Mutations in a minibinder against a CHAD domain-containing protein

The target was a CHAD domain-containing protein from Terriglobia.

Target sequence: MHHIEWDEHAGAAANARRELPALVTEYFTHVRGLLAKDPPASKLHRVRLATKRLRYTLELFRPCYGPGLEKRMAELRQVQQLLGEVNDGVAGERLLMKAMKPSPQRARVRKFLEERAGQTARKFRKHWTEVFDAPGRERWWTGYLRREARKPGRAKA

Starting binder sequence: MSDREALKKELKRVFSEVLKEVQRKKDEEYEDKKDDPDFEEKTARLFRLLEKITEELMDEFLS

Predicted complex (target, then binder):
């Protein structure tokens, strides 16, 4: 994941216009690459971290944008919510399995929890493919970020 | 003891142990994390999740 290359000699809007579309493109490309391998629920943490990192970066540039950014941030928060559910399920499985002694019963419970985690991960993947990364959505992000960046707030005297 | 009864007994024990461990860890960390709003929310989410998973396990194996 690329770090923003801030140009201290350019205004915030110019930096946002240049850097944020590239960061979003890299996010979509990165997540597509991770998901193409059909990873188990326990390996979706990289998608979760990438999603959080993009959200925090966009928040730094909120003063450069209007309500259109809030619409896009809400979509990203929904992705973040689904990934949180996956992560919580993995954590819960670990706690329960740690407390159970080795036994045939433990093996049955583990299988059930692994299937449950798979269902949660598939729910995330379905949302990603059908909603967040639907045709045209990446351009909906990058076009907005490029076109609508403006000087933050009011000019100071 | 039947397989069903053995699993039911084990799940009740495990849920009790995990809840105690989560509560103990919360109490142990409280002074360091009491001003972090995510600490309480994360802990509450974990309690709710464990209850939900336990209910699902009971339904799957004991209904």
């Amino acid at each position: 994941m690329h770090h923003i290359e801030w140009d201290e000699h350019a205004g915030a809007a110019a930096n946002a216009r240049r850097e944020l579309p590239a960061l979003v493109t890299e996010y979509f490309t990165h997540v597509r690459g991770l998901l193409a391998k059909d990873p188990p629920a326990s390996k979706l943490h990289r998608v979760r971290l990438a999603t959080k990192r993009l959200r925090y970066t966009l928040e730094l540039f909120r003063p450069c944008y209007g309500p259109g950014l809030e619409k896009r941030m809400a979509e990203l928060r929904q992705v973040q919510q689904l990934l949180g559910e996956v992560n919580d399920g993995v954590a819960g499985e670990r706690l329960l399995m740690k407390a159970m002694k080795p036994s045939p019963q433990r093996a049955r419970v583990r299988k059930f929890l692994e299937e449950r985690a798979g269902q949660t991960a598939r729910k995330f993947r379905k949302h990603w493919t059908e909603v967040f990364d639907a045709p045209g959505r990446e351009r909906w992000w990058t076009g907005y970020l490029r076109r609508e960046a403006r000087k933050p707030g009011r000019a100071k005297a | 003891m039947s397989d069903r009864e053995a699993l039911k007994k084990e799940l009740k024990r495990v849920f009790s142990e995990v809840l105690k461990e989560v509560q103990r860890k919360k109490d142990e960390e409280y002074e360091d994390k009491k001003d972090d709003p995510d600490f309480e929310e994360k802990t509450a989410r974990l309690f709710r999740l464990l209850e939900k998973i336990t209910e699902e396990l009971m339904d799957e194996f004991l209904s």

All structures and binding outcomes described here came from computation rather than experiment.

1. The F61->L mutant ranked lower than the starting design. F61, near the end of the binder's second helix, had rested against the target's R108 and F112. With leucine there, the complex could not be modelled with confidence. An aromatic ring offers a broad face to both an arginine and another ring, and the smaller leucine probably could not replace it.

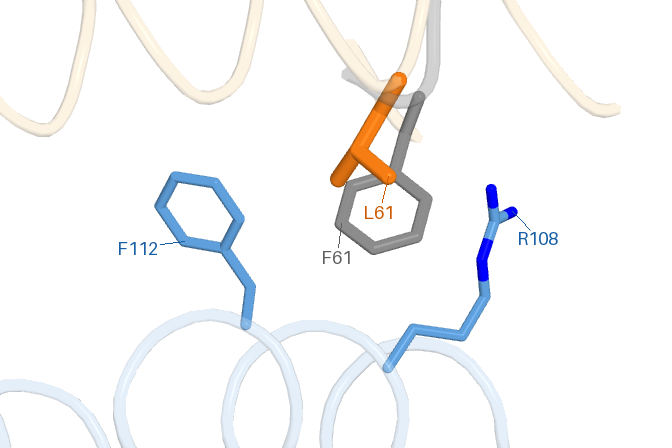
The F61->L mutation near target R108 and F112, with the old side chain in gray, the new one in orange and target residues in blue. Throughout, dashed lines are the polar contacts of just the one model drawn; the text follows the consensus of the predictions, so the two can differ.

2. E56->H was predicted to bind worse than the starting design. In the binder's second helix, E56 had lain against target F112 and R116 and formed a salt bridge with the arginine. The mutant had no reliable placement on the target, so its contacts were unknown, but losing the negative partner for R116 was a plausible cause.

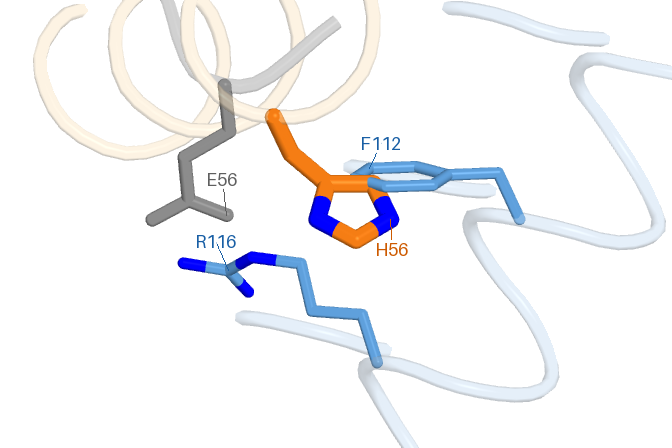
The E56->H mutant laid onto the earlier design's pose, with target F112 and R116.

3. L50->W also ranked below the starting design. L50, in the second helix, had made a hydrophobic contact with target L96. Tryptophan is much bulkier and may not have fitted the space, although the modelled binding position was too uncertain to show a clash.

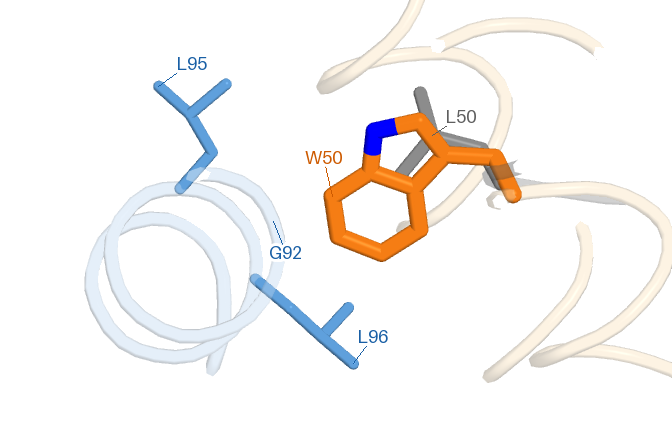
The L50->W mutation with target G92, L95 and L96.

4. With L50->F, the binder was again predicted to bind worse than the starting design. This smaller ring also left the complex poorly defined. Taken together, the two mutants suggested that the space beside target L96 suited a flexible leucine better than a rigid aromatic group.

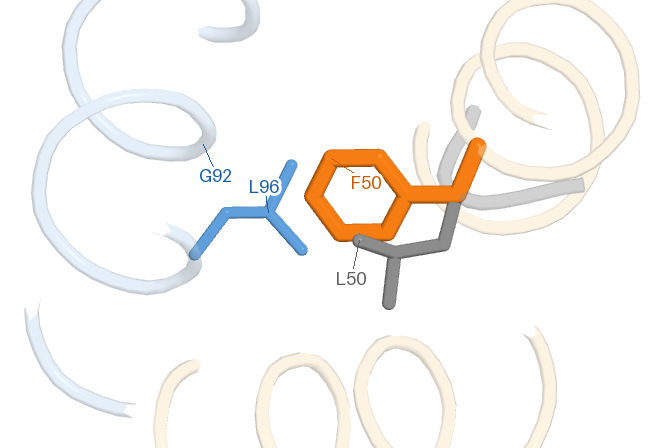
The L50->F mutation with target G92 and L96.

5. The L7->F mutant ranked higher than the starting design and became the best design so far. Early in the binder's first helix, L7 had touched target Q105. Phenylalanine kept that contact and reached V109 as well, so the gain probably came from covering more nonpolar surface on that target helix.

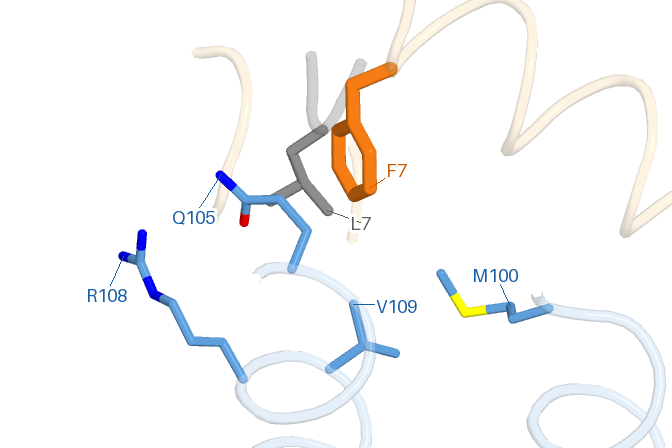
The L7->F mutation with target M100, Q105, R108 and V109.

6. E60->H was predicted to bind better than the best design so far and was carried forward with F7. At this position near the end of the second helix, both glutamate and histidine lay against target F112, so the contacts alone did not explain the gain. A largely neutral ring may be a better neighbour for phenylalanine than a carboxylate, which here had no salt bridge to the target.

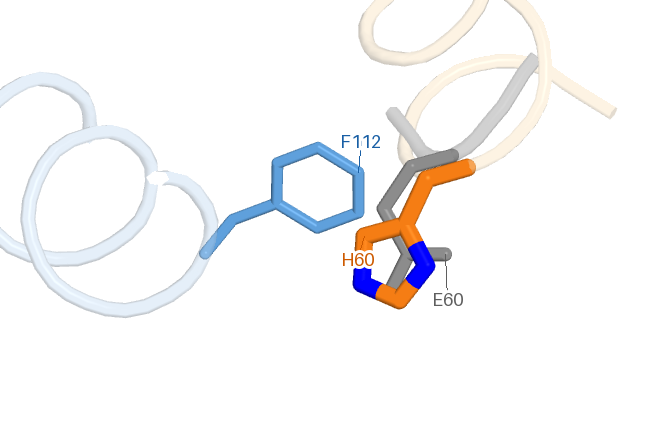
The E60->H mutation beside target F112.

7. I53->F ranked lower than the best design so far and was dropped. From the second helix, I53 had contacted target L96 and R116. Phenylalanine kept both and added G89, G92 and L113, yet the wider reach did not help. The ring may have crowded the target helix, whose glycines leave the backbone exposed.

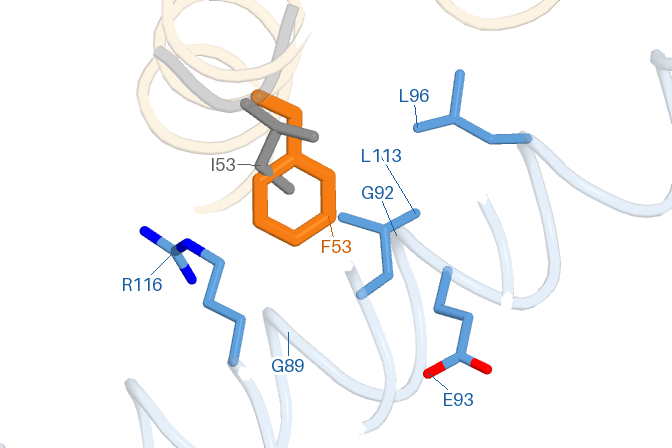
The I53->F mutation with target G89, G92, E93, L96, L113 and R116.

8. The V22->L mutant was predicted to bind worse and was set aside. V22, in the first helix, had only grazed target L95, whereas leucine settled against it. Meanwhile, binder I53 lost its contact with target L96. The longer side chain may have improved its own packing at the cost of shifting the rest of the binder.

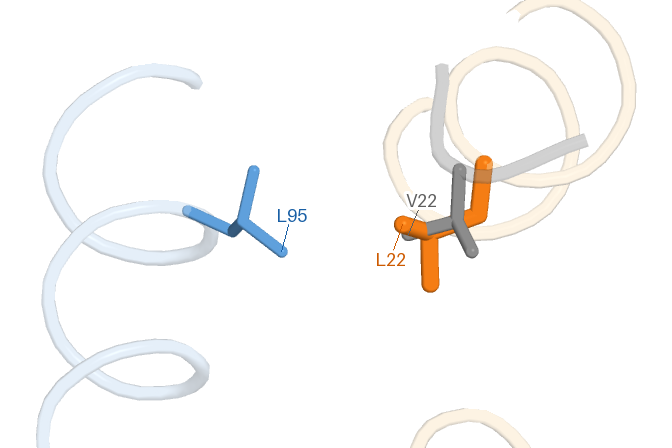
The V22->L mutation beside target L95.

9. L49->D ranked higher and became the best design so far. L49, in the second helix, had sat against target D88. Aspartate stayed there, despite the like charge, and formed a salt bridge with target R116, while binder K52 no longer lay close to that arginine. Elsewhere, binder F15 met target L96 as binder L50 left it, binder D38 paired with target R55, and binder R45 met target G84. The new charge pair and the relief of repulsion near R116 probably helped, though the wider rearrangement may have contributed too.

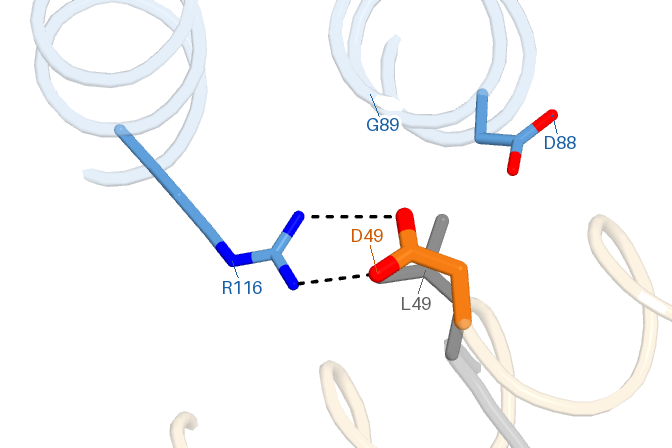
The L49->D mutation with target D88, G89 and R116.

10. E21->Y ranked about level with the best design so far and was not kept. E21, in the first helix, had made only glancing contact with target L95. Tyrosine lay more fully against it, but binder F15 lost its contact with target L96. One hydrophobic contact seemed to have been traded for another.

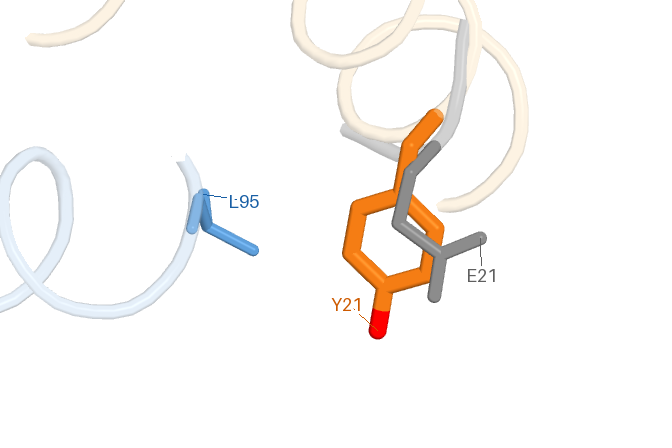
The E21->Y mutation beside target L95.

11. The D38->H mutant was predicted to bind far worse and was discarded. At the start of the second helix, D38 had formed a salt bridge with target R55 and a hydrogen bond with target Y56. Histidine held no lasting contact with the target. The size of the loss suggested that the carboxylate anchored this end of the binder to a basic patch.

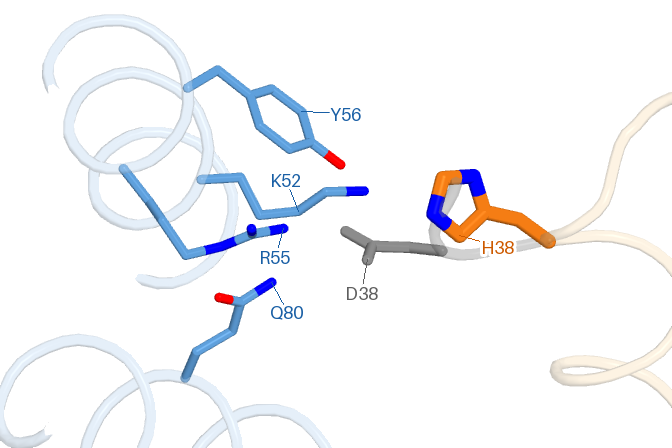
The D38->H mutation with target K52, R55, Y56 and Q80.

12. D36->K ranked far below the best design so far and was not retained. D36, in the loop between the binder's helices, had merely brushed target Y56, and lysine found no stable partner. Binder D38 lost its salt bridge with target R55, binder L46 left target D88, and binder K42 came close to the like-charged target R48. New contacts from binder L50 to target G92 and L96 did not compensate. Reversing the charge probably pushed the loop away from the basic patch, showing how a residue with little direct contact could still matter.

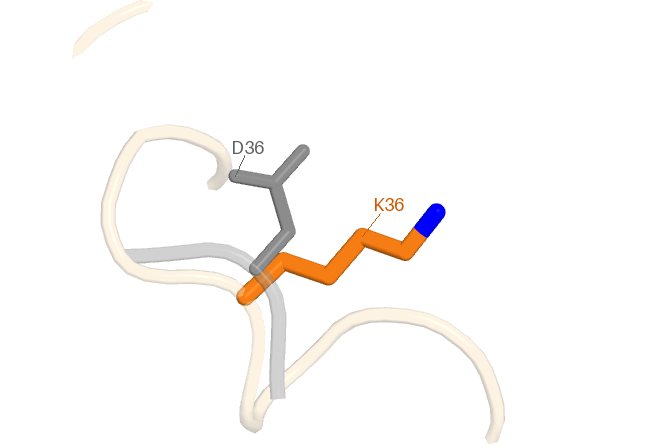
The D36->K mutation, with the old binder laid onto the new pose and no target residue close enough to be drawn.

13. L46->V was predicted to bind far worse, so leucine stayed. In the best design so far, L46 of the second helix lay against target D88. The shorter valine scarcely reached it, and neighbouring binder R45 also lost its packing against D88. These changes seemed modest for so large a drop. Valine's branching next to the backbone, which suits a helix less well, may have added to the cost.

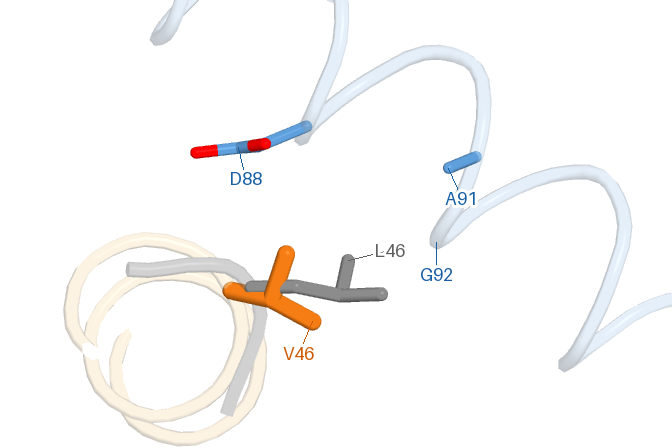
The L46->V mutation with target D88, A91 and G92.

14. The V14->A mutant ranked higher and took over as the best design so far. V14, in the first helix, had contacted target L96, A99 and M100, and alanine kept only the last two. Binder I53 also exchanged target L96 for L113. The smaller side chain may have let the binder settle more comfortably, and alanine favors helix formation, but the contacts did not establish the cause.

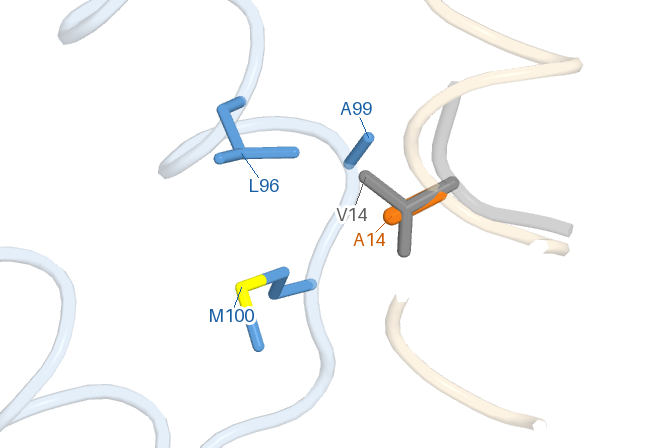
The V14->A mutation with target L96, A99 and M100.

15. L11->V ranked lower than the best design so far and was left out. L11, in the first helix, had lightly touched target L96 and M100, while valine retained only a faint contact with M100. So small an interface change explained little. Valine may also have weakened the helix or its packing within the binder.

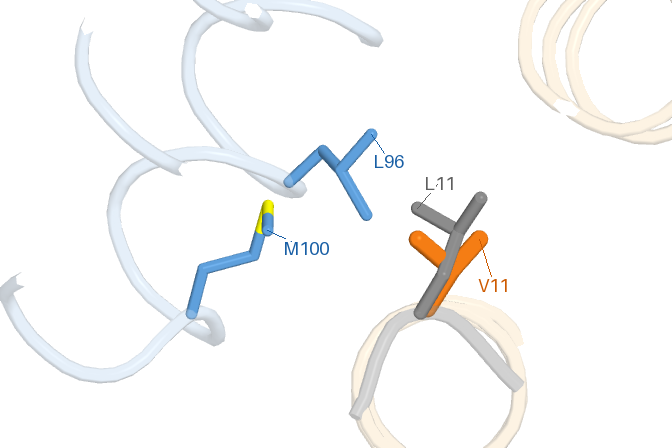
The L11->V mutation with target L96 and M100.

16. K42->D was predicted to bind better than the best design so far and was kept. K42, early in the second helix, had made no persistent contact with the target. Aspartate formed salt bridges with target R48 and K52. Binder D38 also gained packing and a salt bridge with target K52, along with a hydrogen bond to target Q80. Replacing a positive charge with a negative one probably drew this end of the binder onto the basic patch.

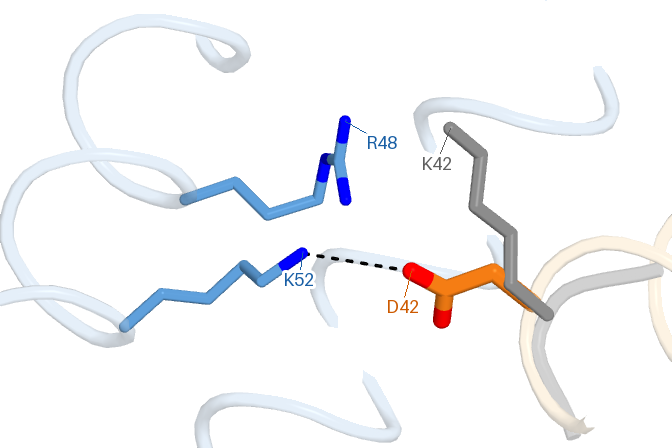
The K42->D mutation with target R48 and K52.

The best design overall was this last mutant, which carried L7->F + V14->A + K42->D + L49->D + E60->H. It ranked far higher than the starting design, and its interface was predicted with confidence.

Final binder sequence: MSDREAFKKELKRAFSEVLKEVQRKKDEEYEDKKDDPDFEEDTARLFRDLEKITEELMDHFLS

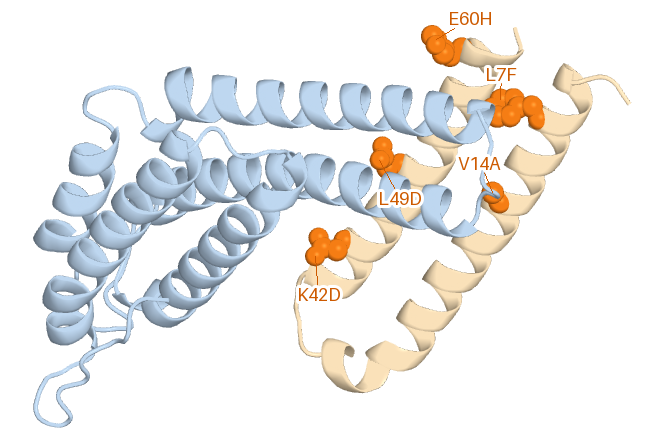
The whole final complex, with the target in pale blue, the binder in pale orange and the side chains that differ from the start as orange spheres.

The predictions favored, first, acidic side chains facing the target's R48, K52, R55 and Y56. In the final model, binder D36, D38 and D42 made the salt bridges there, D36 and D38 hydrogen-bonded to Y56, and binder P37 lay against its ring. Lysine at binder position 36 or 42 and histidine at 38 were disfavored. Further along, target R116 was paired with two binder acids, D49 and E56, while target D88 took a salt bridge from binder R45 and packing from the full length of binder L46.

Around target V109 and F112, the predictions favored rings at binder positions 7, 60 and 61, alongside binder L57. The stretch from target L95 to M100 was covered by binder A14, F15 and V18, with binder R13 and E10 hydrogen-bonding to the backbone of target A99 and K101. Size mattered in both directions in this region. Alanine was preferred to valine at binder position 14, and the substitutions to avoid were aromatic groups at 50 and 53, leucine at 22, and valine at 11 and 46. Extra contact with target L95 brought no predicted gain, and in both mutants that made it, a contact with target L96 was lost.